# Side-chain changes in a minibinder against the PI3Kδ Ras-binding domain

The starting design is a 65-residue helical minibinder that sits against a strand and a neighbouring helix of its target, the Ras-binding domain of human phosphatidylinositol 4,5-bisphosphate 3-kinase catalytic subunit delta (PI3Kδ). All structures and binding effects here are computed predictions, not experimental measurements.

Target sequence: NRALLVNVKFEGSEESFTFQVSTKDVPLALMACALRKKATVFRQPLVEQPEDYTLQVNGRHEYLYGSYPLCQFQYICSCLHSGLTPHLTMVH

Starting binder: SSKKEKAMRKKLRQYAFAFEEGPVRLIMKEAGITKEEFIRILEEHGKEYYTPEEIEEGKRIAREQ

Structure prediction before any mutation:
Amino acid sequence: NRALLVNVKFEGSEESFTFQVSTKDVPLALMACALRKKATVFRQPLVEQPEDYTLQVNGRHEYLYGSYPLCQFQYICSCLHSGLTPHLTMVH
Amino acid sequence: SSKKEKAMRKKLRQYAFAFEEGPVRLIMKEAGITKEEFIRILEEHGKEYYTPEEIEEGKRIAREQ
């Protein structure tokens, strides 16, 4: 298990959020945290579900699907190896 | 508000789970504030960025630094 900082933005927004997660966390858990943060910051009701979104690697046709731990995705592994923060987008 | 307070509030907006030890330490370091200043600013302005439960956890983590 390893702590990881990830940057997540919502499609159409320039504002991004930074999360500390475990490499054993799944994408749906990260997406739930992102939706909660968005709702709080923008004073919106939390009515959206993680399942209504996909999580896309910024600038690529690559998506983090399913219930696999983040450490199983090639992009995440590459970022960890390189000491880089993954940059992801919530796409509706 | 002060320059340090403005810097901290910007970080509170950015970090999604400030209540993990890592983000709390990063916010204090990047804003150049003490844990006492962190707690005070979180009490005064934290609800703009976090739930009440998150605010109380962030204060607990900061006290342990």

The end of the binder's first helix and the following loop lie along the target strand, where binder Gln14 and Ala16 form backbone-to-backbone hydrogen bonds with target Thr18. From the target helix, Lys37 hydrogen-bonds to the binder's backbone at Leu12, Tyr15 and Tyr49. Salt bridges join binder Arg13 to target Glu15 and binder Glu54 to target Arg36.

Each candidate is made from, and compared with, the best design so far, called the incumbent.

## Q14W

Q14W greatly reduces predicted binding. Binder Gln14 hydrogen-bonds to target Thr18 in addition to pairing with its backbone, and with tryptophan there the binder cannot be placed reliably. The bulky indole may be hard to fit where the backbones come so close.

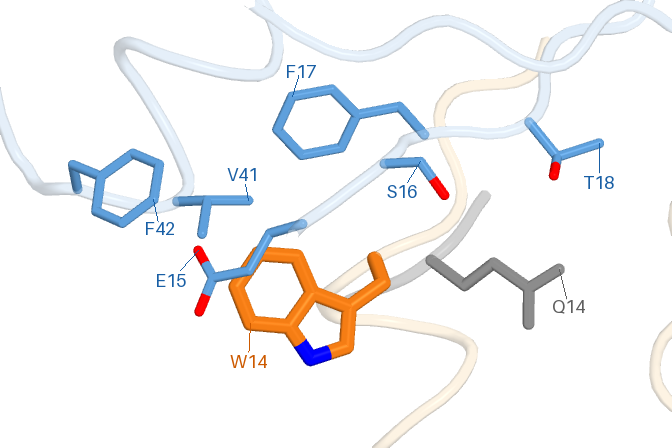
Q14W, with the old side chain in gray, the new in orange and target residues, including Ser16, Phe17 and Thr18, in blue. Each close-up shows one of several predicted models, with close polar atoms joined by dashes; the text follows the consensus of the predictions, so the two can differ.

## F17I

Predicted binding is essentially unchanged by F17I. In the binder's loop, Phe17 rests against target Phe19 and Val21, whereas isoleucine finds no lasting partner. The binder's own Phe19 now meets target Gln20, Val21 and Cys33, while binder Ala16 and Tyr49 lose contacts with target Lys37. Gains and losses seem to cancel, and the starting design stays.

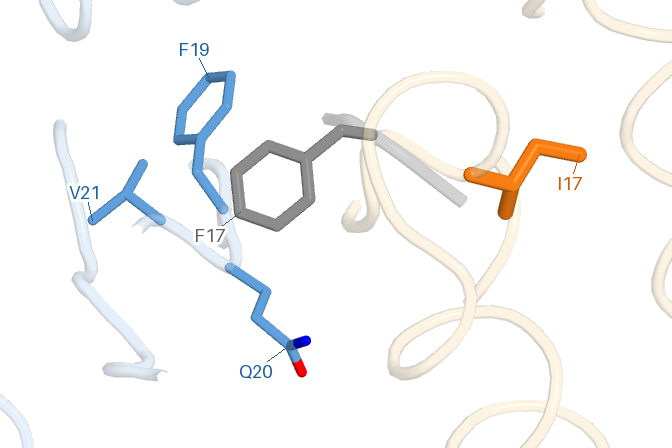
F17I beside target Phe19, Gln20 and Val21.

## R13N

With R13N, predicted binding is sharply reduced. Binder Arg13, in the first helix, pairs with target Glu15 and lies against target Val41. Asparagine has neither the charge nor the reach, which probably explains why this candidate has no dependable docking position.

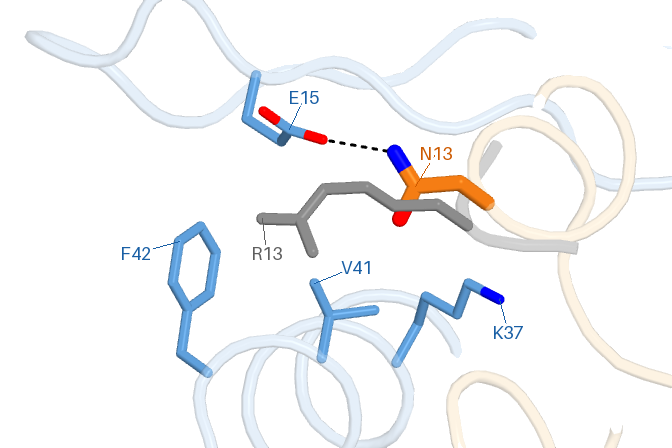
R13N with target Glu15, Lys37, Val41 and Phe42.

## G22N

G22N greatly improves predicted binding and is carried forward. This binder loop position only grazes target Gln20, before and after, so its own contacts do not explain the gain. Nearby, binder Glu21 settles against target Gln20 and Val21, while binder Phe17 leaves target Phe19 and binder Pro23 leaves target Gln20. Replacing a flexible glycine may favor a loop shape that fits the strand better.

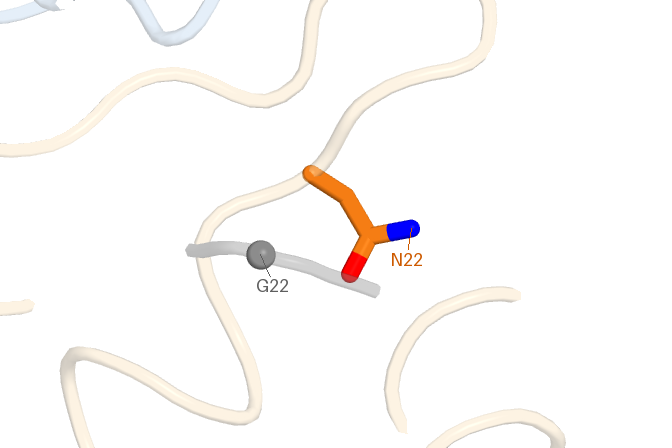
G22N, with the old binder laid onto the new pose and no target residue near enough to draw.

## A31V/G46A

Together, A31V/G46A leave predicted binding much reduced and the binder's placement uncertain. Neither binder Ala31, in the second helix, nor Gly46, in the third, has a persistent target contact. The added bulk could disturb the binder's own helix packing, but the two changes cannot be separated.

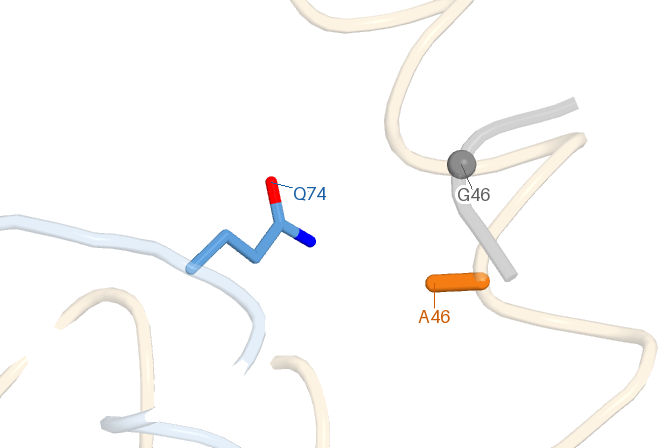
G46A near target Gln74, with the old binder overlaid on the new pose.

## E48Y

Predicted binding is strongly reduced by E48Y. Binder Glu48, in the third helix, only brushes target Thr40, Val41 and Arg43, yet the tyrosine version yields no trustworthy complex. Such light contacts explain little, though an acid may suit the positively charged surroundings better than a large neutral ring.

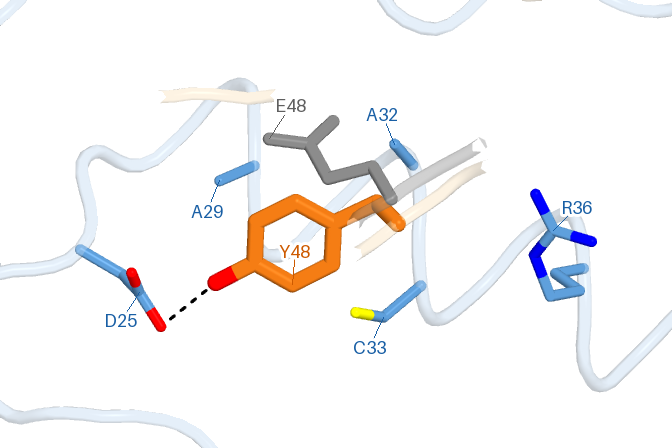
E48Y with target Asp25, Ala29, Cys33 and Arg36, the old binder superposed on the new pose.

## L12Y

L12Y brings a large reduction in predicted binding. Binder Leu12, in the first helix, hydrogen-bonds to target Lys37 through its backbone. Tyrosine could in principle do the same, but no reliable arrangement emerges, so perhaps the leucine side chain helps hold that backbone in place.

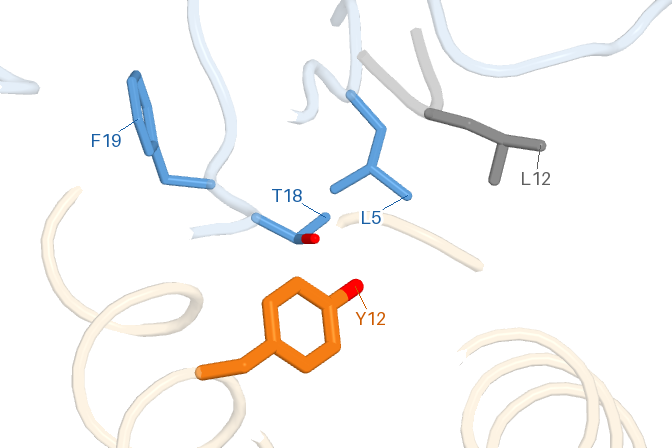
L12Y with target Leu5, Thr18 and Phe19, the old binder laid onto the new pose.

## F17E

For F17E, predicted binding is greatly reduced. In the incumbent, binder Phe17 makes a backbone hydrogen bond to target Arg36; with glutamate, the whole binding mode is in doubt. Since isoleucine is tolerated in the starting design, the loop may need hydrophobic character here more than an aromatic ring.

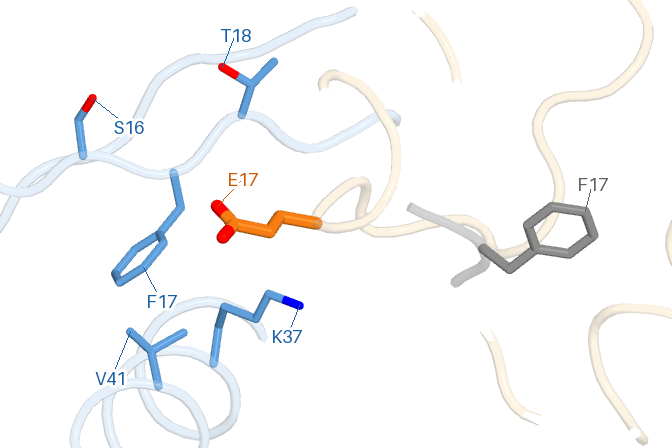
F17E with target Phe17, Thr18 and Lys37, the old binder overlaid on the new pose.

## E20N

E20N reduces predicted binding. Glu20, in the binder's loop, forms a salt bridge with target Lys24, while asparagine holds on to nothing consistently. Binder Ala18 gains packing against target Phe19 and binder Lys47 a backbone hydrogen bond to target Arg43, but binder Thr51 leaves target Arg36. The lost charge pair is a plausible cause, and the change is dropped.

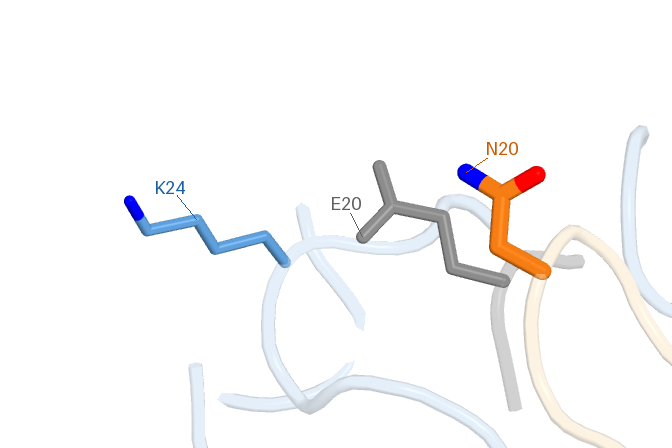
E20N next to target Lys24.

## Q14D/K47H

Predicted binding is heavily reduced with Q14D/K47H, and the candidate has no well-defined placement. Binder Gln14 bonds to target Thr18, whereas binder Lys47, in the third helix, just skims target Thr40. A short, charged aspartate beside the paired backbones is a reasonable suspect, but neither change is tested alone.

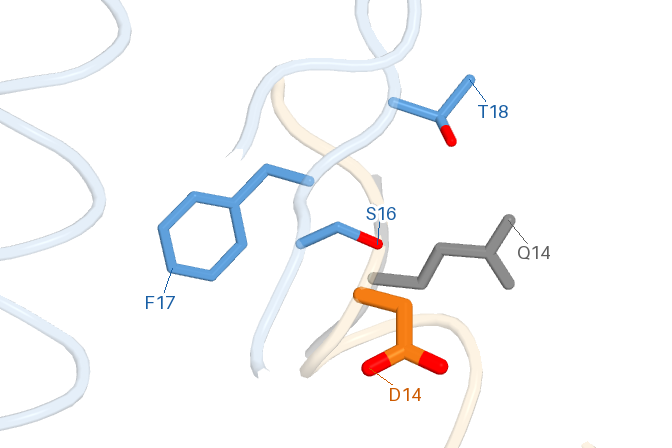
Q14D alongside target Ser16, Phe17 and Thr18.

## Q14H

Q14H improves predicted binding and joins G22N in the incumbent. Binder His14 keeps glutamine's hydrogen bonds with target Thr18, adds one to the backbone of target Ser16, and packs against target Phe17 and Thr18. The imidazole appears to suit this strand because it offers both polar atoms and a flat face without tryptophan's bulk.

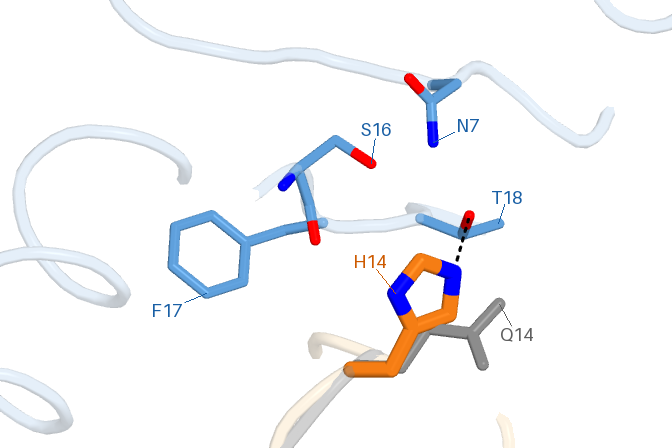
Q14H among target Asn7, Ser16, Phe17 and Thr18.

## H14S/E20W

The pair H14S/E20W severely reduces predicted binding and gives no credible complex. Serine is probably too small to reproduce the contacts of binder His14 with target Ser16, Phe17 and Thr18. Binder Glu20 has no stable target partner in this incumbent, but tryptophan there could disturb the loop, so either change may be responsible.

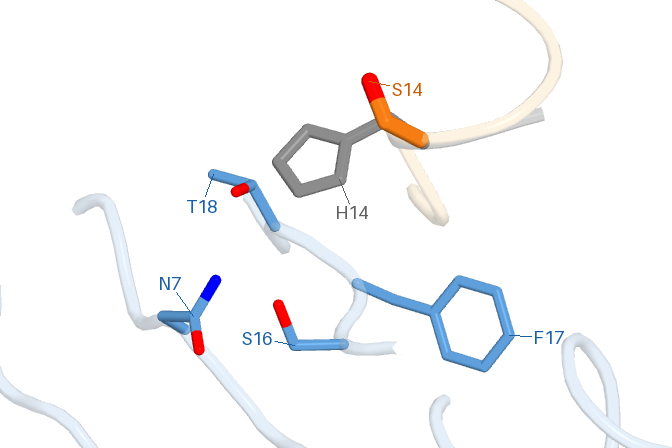
H14S with target Asn7, Ser16, Phe17 and Thr18.

## E21V

Predicted binding is reduced by E21V. Binder Glu21 stretches along target Gln20, Val21 and Ser22, and the shorter valine no longer reaches Ser22. Binder Leu26 also loses contact with target Leu5, and binder Glu20 ends up near target Asp25. Less packing and repulsion between these acids could both contribute.

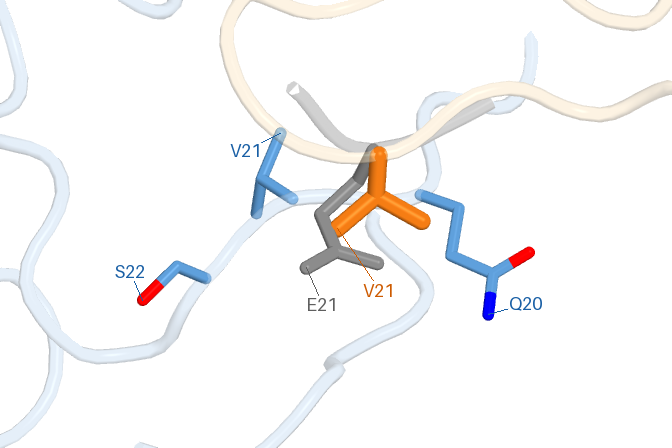
E21V against target Gln20, Val21 and Ser22.

## E21T/E54Q

With E21T/E54Q, predicted binding is greatly reduced and the binder's position becomes unreliable. Threonine, short and branched like valine, may cover less of the target strand than binder Glu21 does. Glutamine removes the charge that binder Glu54, in the fourth helix, offers target Arg36. How the cost divides between them is unknown.

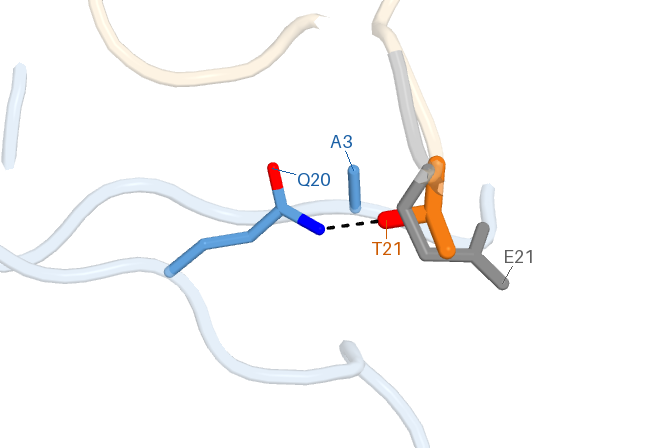
E21T near target Ala3 and Gln20, with the old binder superposed on the new pose.

## E20N/I33V

E20N/I33V improves predicted binding, and both changes are kept. Binder Asn20 hydrogen-bonds to target Asp25, where the incumbent's glutamate has no lasting contact. Binder position 33, in a loop, has no steady target partner with either side chain. Elsewhere, binder Phe19 and Leu26 lose their packing against target Cys33 and Leu5, respectively.

Earlier, E20N alone costs a salt bridge to target Lys24, but this incumbent has none there to lose, and a neutral amide may sit better beside the target's aspartate. That could explain the reversal, although a contribution from I33V cannot be excluded.

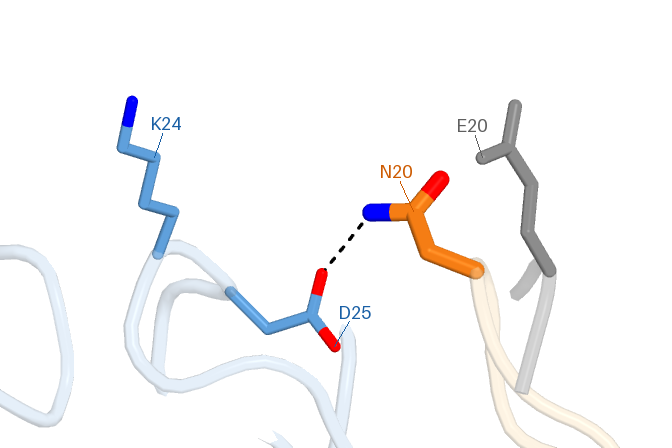
E20N beside target Lys24 and Asp25.

## The resulting design: Q14H/E20N/G22N/I33V

The best design overall carries Q14H/E20N/G22N/I33V. Its predicted binding is greatly improved over the start, and its interface is modelled with confidence.

Final binder: SSKKEKAMRKKLRHYAFAFNENPVRLIMKEAGVTKEEFIRILEEHGKEYYTPEEIEEGKRIAREQ

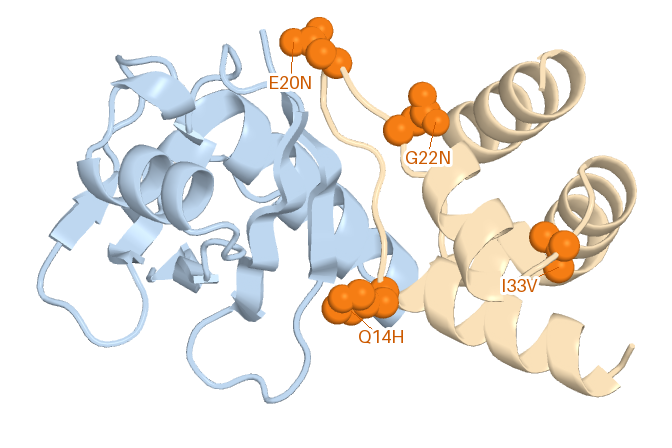
The whole final complex, with the target in pale blue, the binder in pale orange and side chains that differ from the start as orange spheres.

## What this target wants from a binder

The predictions favor an interface carried by binder residues 12 to 16, whose backbone pairs with target Thr18 and hydrogen-bonds to target Lys37. Within that stretch they favor leucine at 12, a long, positive arginine at 13 for target Glu15 and Val41, and histidine at 14 for both hydrogen bonding and packing. On the target's helix, Lys37 also meets the backbone of binder Tyr49, and Arg36 meets binder Thr51 and the acidic Glu54.

Further along the binder's loop, they favor a hydrophobic residue at 17, glutamate's reach at 21 and asparagine over glycine at 22. Position 20 depends on context: glutamate is preferred when it reaches target Lys24, while asparagine, in the company of His14 and Val33, bonds to target Asp25.

The changes to avoid, by these predictions, are large aromatics such as tyrosine at binder positions 12 and 48 or tryptophan at 14, a short neutral residue at 13, an acid at 17 and short branched residues at 21. Positions with little or no target contact also deserve care, since changes there can move predicted binding a long way in either direction.